Editing a minibinder against a heavy-metal-associated domain-containing protein

The target was a heavy-metal-associated domain-containing protein from Balneolaceae, or possibly one domain of it.

Target sequence: MGSIEVYKTDVEDRVTAKSIVDTIRQSLPNCNPSFDLEDCDKVLRVESLNDEINESKIRNILQDYGYHMENLP

Starting minibinder sequence: NMILDMLRRRIAEARNSEEFMELLMLFAKLRKLIPPENREEYEELHREARDRGQAHLREEMAQQQQQQAAGGGGAQQQ

Modelled complex:
Amino acid sequence: MGSIEVYKTDVEDRVTAKSIVDTIRQSLPNCNPSFDLEDCDKVLRVESLNDEINESKIRNILQDYGYHMENLP
Amino acid sequence: NMILDMLRRRIAEARNSEEFMELLMLFAKLRKLIPPENREEYEELHREARDRGQAHLREEMAQQQQQQAAGGGGAQQQ
């Protein structure tokens, strides 16, 4: 079955969020990432069909943009 | 300071939200190469790129909505 992970980030703007989504899709083509910036938690949701989510690679992508990512409980 | 000069040129050349999204990707790739004395200017350029990219995206979404509301222009033929 597929996987869903949700992360808290400090990404604030839509254009940065879309740029990060494009980068994740290029690096992890089986993942479907999306940001929810309406909440104060600024959540990144990643869905992957039939694959484990490569959290380390996603965290590295955000770090290159200057942003942090942490797991939500 | 050649990295900052190149980024400045790219900001001036970018014309739509997609080009700014690609430019933000370039900012990310180069972030580790910015020396401490240039970090303040890098962050200013980064903020400018984000702000202009957001403005373009907002305008493009408004244009898309306006075009959909116009119904595709079929009433022109009579």

Every structure and every verdict on binding described here came from prediction, and none was measured.

The first variant carried M21->R/L57->I, in the binder's second and third helices, and it underperformed the starting design in silico. Binder M21 had rested against target V15, K18 and S19, with a backbone hydrogen bond to S19, while binder L57 had only grazed target R14 and K18. The variant could not be placed on the target with confidence, so its contacts were unknown. An arginine beside target K18 may have brought like charges together, but the effects of the two edits could not be separated. The starting design remained the parent, the best design so far and the one on which the next edit was made.

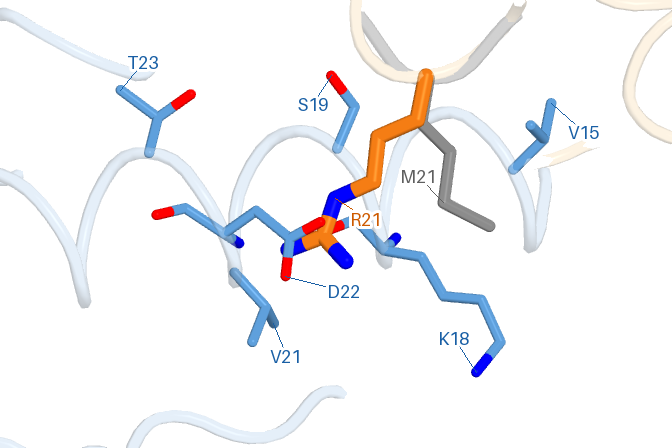
M21->R is laid onto the parent's pose near target V15, K18, S19 and D22, with the old side chain in gray, the new one in orange and target residues in blue. Only one of the repeated predictions is pictured each time, with dashes for its possible hydrogen bonds; some don't hold up in repeat predictions, and the text doesn't count them.

With Q54->Y, in the third helix, the binder was less likely to bind, by the model. The glutamine had lain against target D13 and V15 and formed a hydrogen bond to the backbone of target R14. No reliable pose emerged with tyrosine, which suggested that a broad, rigid ring fitted poorly where the target's loop ran into a helix. The edit was dropped.

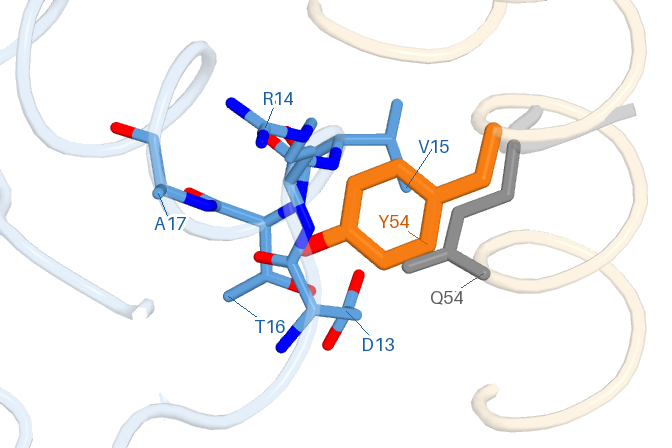
Q54->Y is superimposed on the parent's pose beside target D13, R14 and V15.

The pair I3->R/R31->Q underperformed the parent in silico and was not kept. Binder I3, in the first helix, had made no consistent contact with the target, whereas R31, in the second, had leaned on target G66. The model gave the variant no dependable position. Shortening residue 31 might have removed a useful contact, or a charge at residue 3 might have disturbed the binder's own fold.

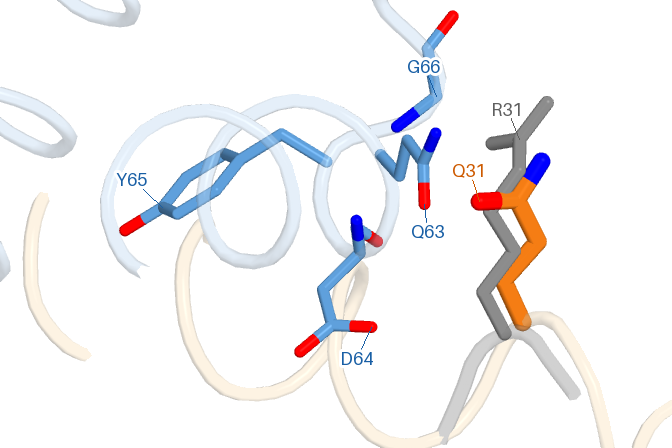
R31->Q is overlaid on the parent's pose, with target Q63, D64, Y65 and G66.

M21->N, in the second helix, left the binder about as likely to bind as the parent, by the model. The asparagine gave up methionine's packing against target V15 and K18, but stayed against target S19 and formed hydrogen bonds with both S19 and D22. Elsewhere, binder R31 lost its contact with target G66. The new polar bonds seemed to make up for the lost packing without improving on it, and the parent was unchanged.

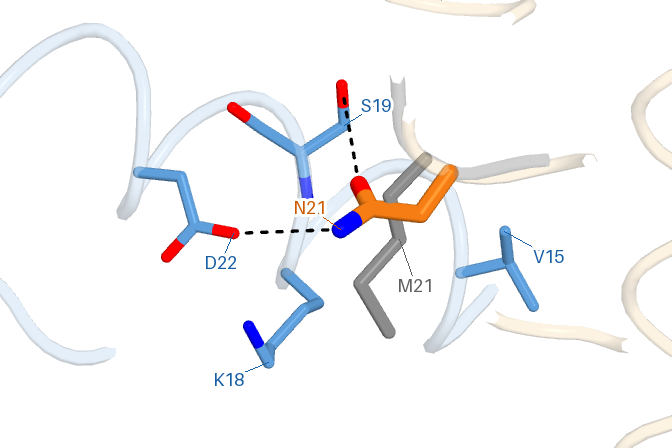
M21->N is shown among target V15, K18, S19 and D22.

One turn along the same helix, M25->G outperformed the parent in silico by a wide margin. The methionine had only brushed target S19, T23, Q26 and Y65. Glycine still lightly touched S19 and Y65, and binder M21 stopped packing against target S19, so these contacts did not explain the gain. One possibility was that the long side chain had been in the way, and that removing it let the helix settle against the target. Glycine usually destabilizes a helix, but it can repay that cost where two surfaces approach closely. This variant became the parent.

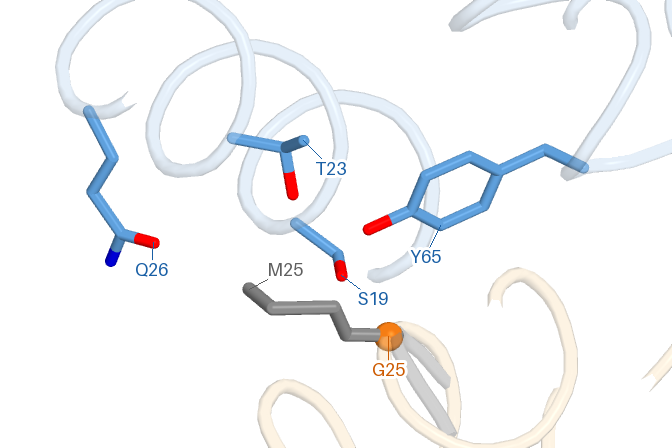
M25->G is shown opposite target S19, T23, Q26 and Y65.

A28->E, another turn along the second helix, made the binder far less likely to bind, by the model. The alanine's methyl group had sat against target D64 and Y65, and with glutamate there the model found no convincing arrangement of the two chains. The edit added bulk at a close contact and put a negative charge beside target D64, either of which could have been responsible. Alanine was retained.

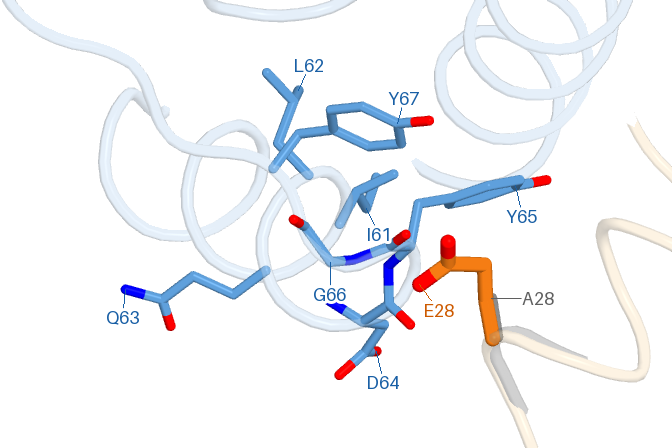
A28->E is laid onto the parent's pose near target D64, Y65 and their neighbors.

The variant R10->K/Q54->N outperformed the parent in silico. Binder position 10, in the first helix, had no lasting contact with the target as either arginine or lysine. In this parent, binder Q54 had packed against target D13 and R14 and formed hydrogen bonds to the backbone of R14 and V15. Asparagine kept those bonds, packed against target D13 and V15, and added a hydrogen bond to D13. Meanwhile, binder M21 regained its packing on target S19 but lost V15, and binder L57 lost a contact with target K18. A better fit of the shorter amide was a plausible explanation, although neither edit was tested alone. Both were carried forward in the new parent.

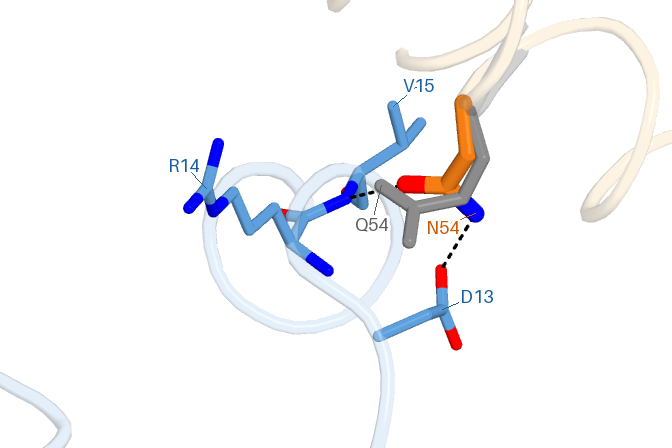
Q54->N is shown with target D13, R14 and V15.

L24->I, in the second helix, performed on a par with the parent in silico. Leucine had lain against target V15 and T16, while isoleucine kept V15 and exchanged T16 for Y65. This patch apparently accepted either shape of medium-sized hydrophobic side chain. The parent kept its leucine.

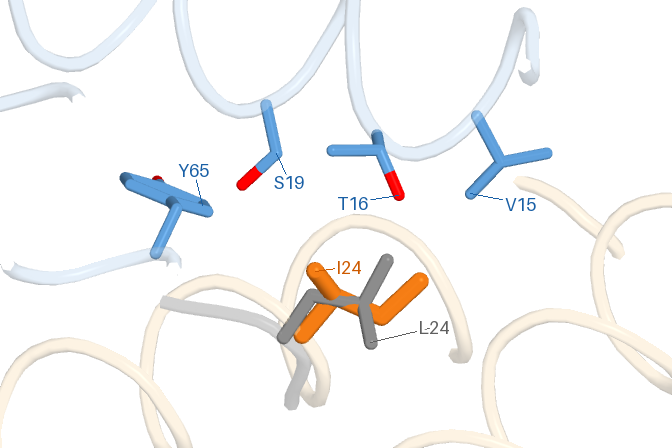
L24->I is shown facing target V15, T16, S19 and Y65.

At the same position, L24->E was far less likely to bind, by the model, and was discarded. Where leucine had covered target V15 and T16, glutamate left the binder without a trustworthy pose. Burying a carboxylate strips it of water, and this patch probably offered too little in return.

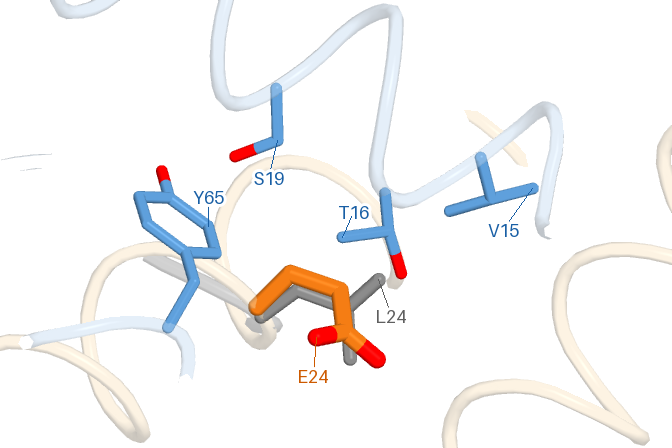
L24->E is shown with target V15, T16, S19 and Y65.

L24->S greatly underperformed the parent in silico. In place of leucine's packing on target V15 and T16, serine made only glancing contact with T16, S19 and Y65. A new hydrogen bond from binder R50 to target Y67 did not make up the difference. Since serine is uncharged, the result suggested that avoiding a charge was not enough and that position 24 needed hydrophobic bulk. Leucine stayed.

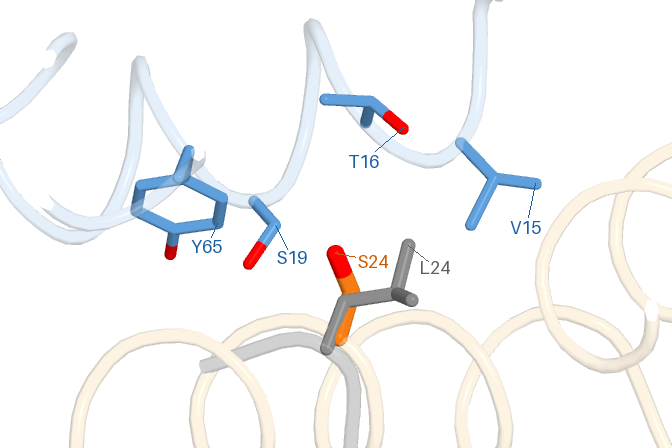
L24->S is drawn beside target V15, T16, S19 and Y65.

A28->L, also in the second helix, left the binder much less likely to bind, by the model. Alanine had fitted against target D64 and Y65, but the leucine variant could not be positioned reliably. With both a charged and a hydrophobic replacement faring badly, the simplest reading was that the site had little room for anything beyond a methyl group. The parent was unchanged.

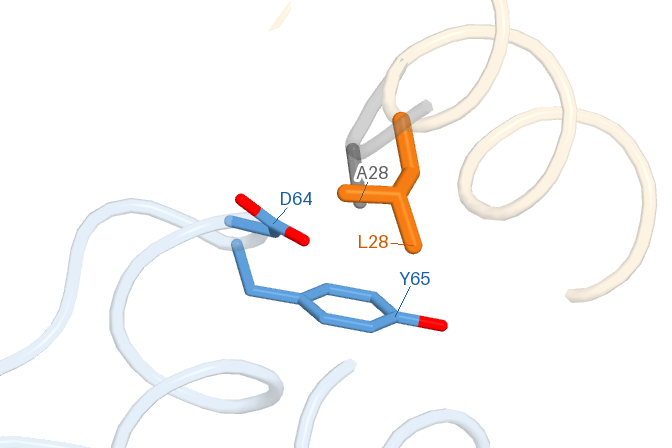
A28->L is shown next to target D64 and Y65.

With M21->V, in the second helix, the binder was more likely to bind, by the model. In this parent the methionine had contacted target K18, S19 and D22. Valine packed against target V15, K18 and S19 and preserved the backbone hydrogen bond to S19, while binder E18 gained a salt bridge with target K18. The compact side chain may have fitted more neatly beside V15 and left room for that charge pair to form. This variant became the parent.

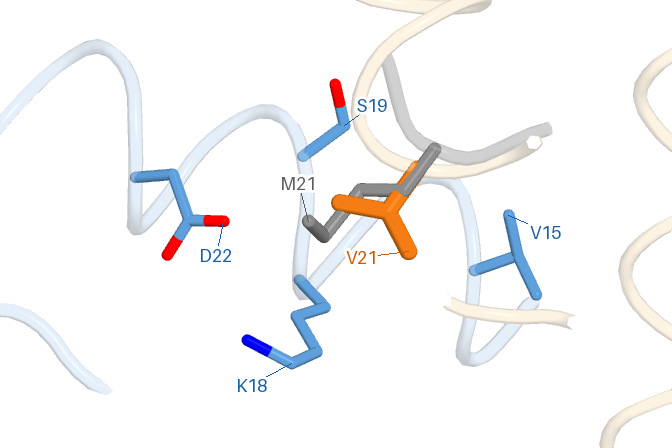
M21->V is shown among target V15, K18, S19 and D22.

The adjacent edits L24->F/G25->A underperformed the parent in silico. Phenylalanine kept leucine's contacts with target V15 and T16 and also reached S19. Alanine retained the backbone hydrogen bond to target S19 that glycine made in this parent, but binder V21 lost its packing on target V15. Both edits added volume to the same face of the second helix and may have crowded it, though neither could be blamed individually. They were not kept.

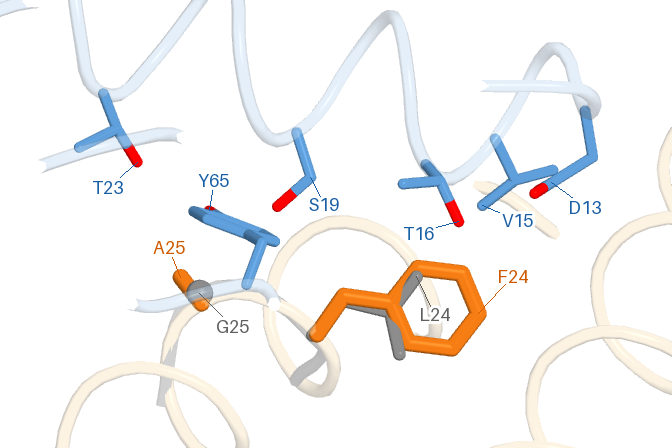
L24->F/G25->A is shown with target V15, T16, S19, Y65 and nearby residues.

G53->M, in the third helix, made the binder far less likely to bind, by the model. The glycine had just skimmed target V15, and the methionine variant had no well-defined pose. A faint contact evidently did not guarantee space to fill, and the added side chain may have collided with the target or with the binder's own neighboring helix. Glycine was retained.

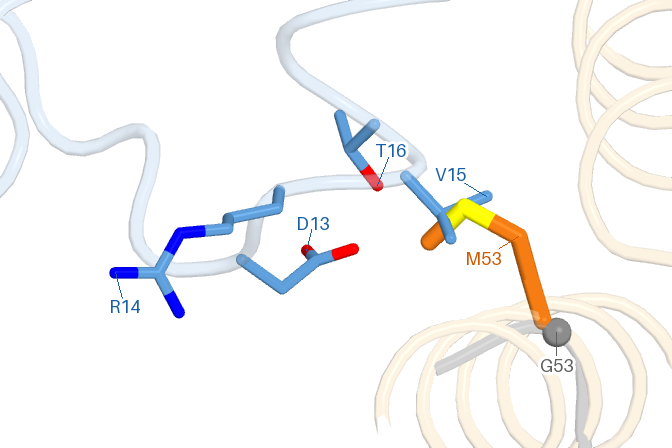
G53->M is superimposed on the parent's pose near target D13, R14, V15 and T16.

At the next position, N54->Y underperformed the parent in silico and was set aside. Asparagine had packed against target D13 and V15, with hydrogen bonds to D13 and to the backbone of R14 and V15. Tyrosine made only slight contact with V15, and the salt bridge between binder E18 and target K18 disappeared. As with Q54->Y, the ring seemed unable to settle into this site.

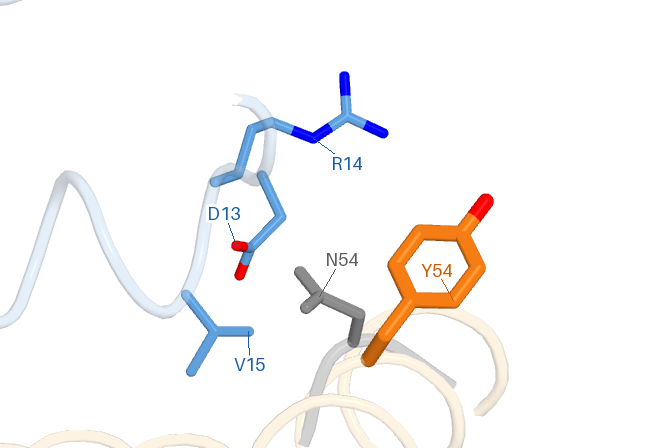
N54->Y is shown beside target D13, R14 and V15.

N54->I was about as likely to bind as the parent, by the model. Of the asparagine's contacts, isoleucine kept only the packing on target D13. Binder E18 lost its salt bridge with target K18, while binder M61 gained a contact with target R14. The hydrogen bonds at position 54 therefore appeared dispensable, perhaps because new packing stood in for them, although the contacts did not fully explain the level result. The parent kept N54.

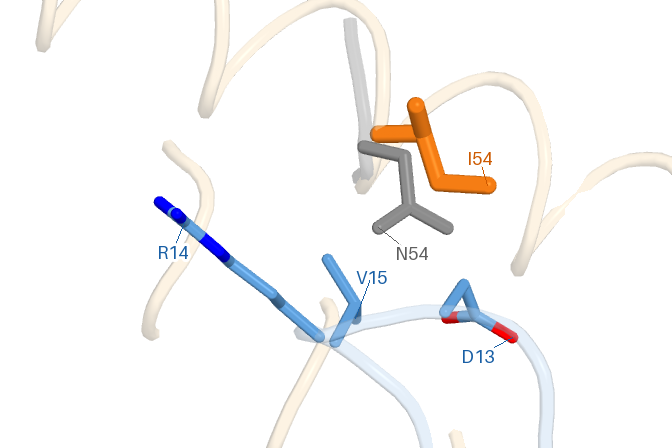
N54->I is drawn with target D13, R14 and V15.

R31->H, in the second helix, roughly matched the parent in silico. In this parent the arginine had rested against target D64. Histidine did the same and added a hydrogen bond to it, while the salt bridge from binder E18 to target K18 was lost. Histidine is mostly uncharged at neutral pH, so a full positive charge seemed unnecessary here. The edit was not carried forward.

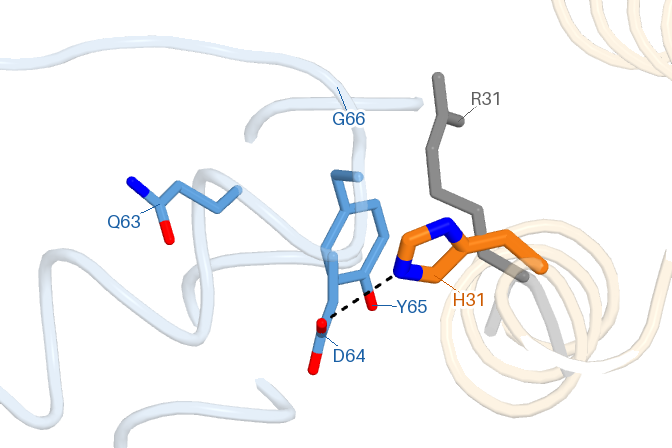
R31->H is shown near target Q63, D64, Y65 and G66.

The pair V21->L/N54->E, in the second and third helices, underperformed the parent in silico by a large margin. Leucine kept valine's contacts with target K18 and S19, including the backbone hydrogen bond, but lost V15. Glutamate preserved asparagine's packing and its bonds to the target backbone, but replaced the hydrogen bond to target D13 with a close approach of two negative charges. Binder E18 also lost its salt bridge with target K18. Repulsion from D13 was a likely contributor, though a poorer fit at position 21 could not be excluded. The parent stood.

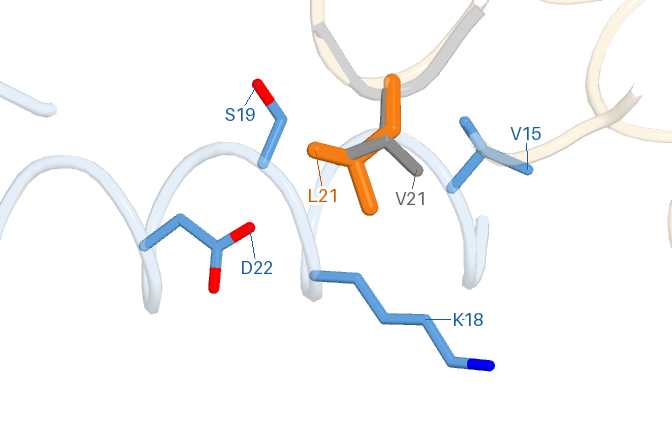
V21->L is shown with target V15, K18, S19 and D22.

The best design overall carried R10->K/M21->V/M25->G/Q54->N. By the model, it was far more likely to bind than the starting design, and its interface was predicted with confidence.

Final minibinder sequence: NMILDMLRRKIAEARNSEEFVELLGLFAKLRKLIPPENREEYEELHREARDRGNAHLREEMAQQQQQQAAGGGGAQQQ

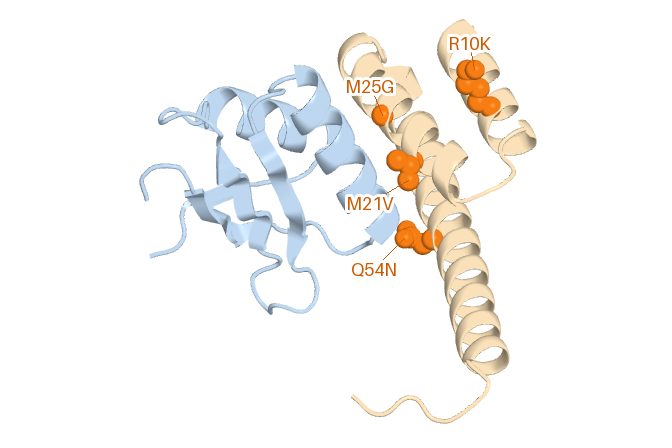
The whole final complex is shown with the target in pale blue, the binder in pale orange and the side chains that differ from the start as orange spheres.

Against this target, the predictions favored a second helix with a low, largely nonpolar face. At binder position 21, valine did best against target V15, K18 and S19, while asparagine only matched methionine. Position 24 called for a medium-sized hydrophobic residue, leucine or isoleucine, against target V15. Positions 25 and 28 were best kept small, with glycine at target S19 and alanine against target D64 and Y65, and removing the side chain at 25 gave the largest predicted gain. Salt bridges flanked this face, from binder E18 to target K18 and from binder K32 to target D64, although neither binder residue was tested by an edit. Position 31 accepted arginine or histidine beside target D64.

On the third helix, the predictions favored glycine at binder position 53 and a compact, uncharged residue at 54, either asparagine with its hydrogen bonds to target D13, R14 and V15, or isoleucine, which did about as well. Binder L57 added packing against target R14 and V15. The predictions weighed against large side chains at binder positions 25, 28 and 53, glutamate or serine at 24, and tyrosine at 54. Less certainly, because the evidence came from paired edits, they also disfavored added bulk across 24 and 25, a positive charge at 21 beside target K18, and a negative charge at 54 beside target D13.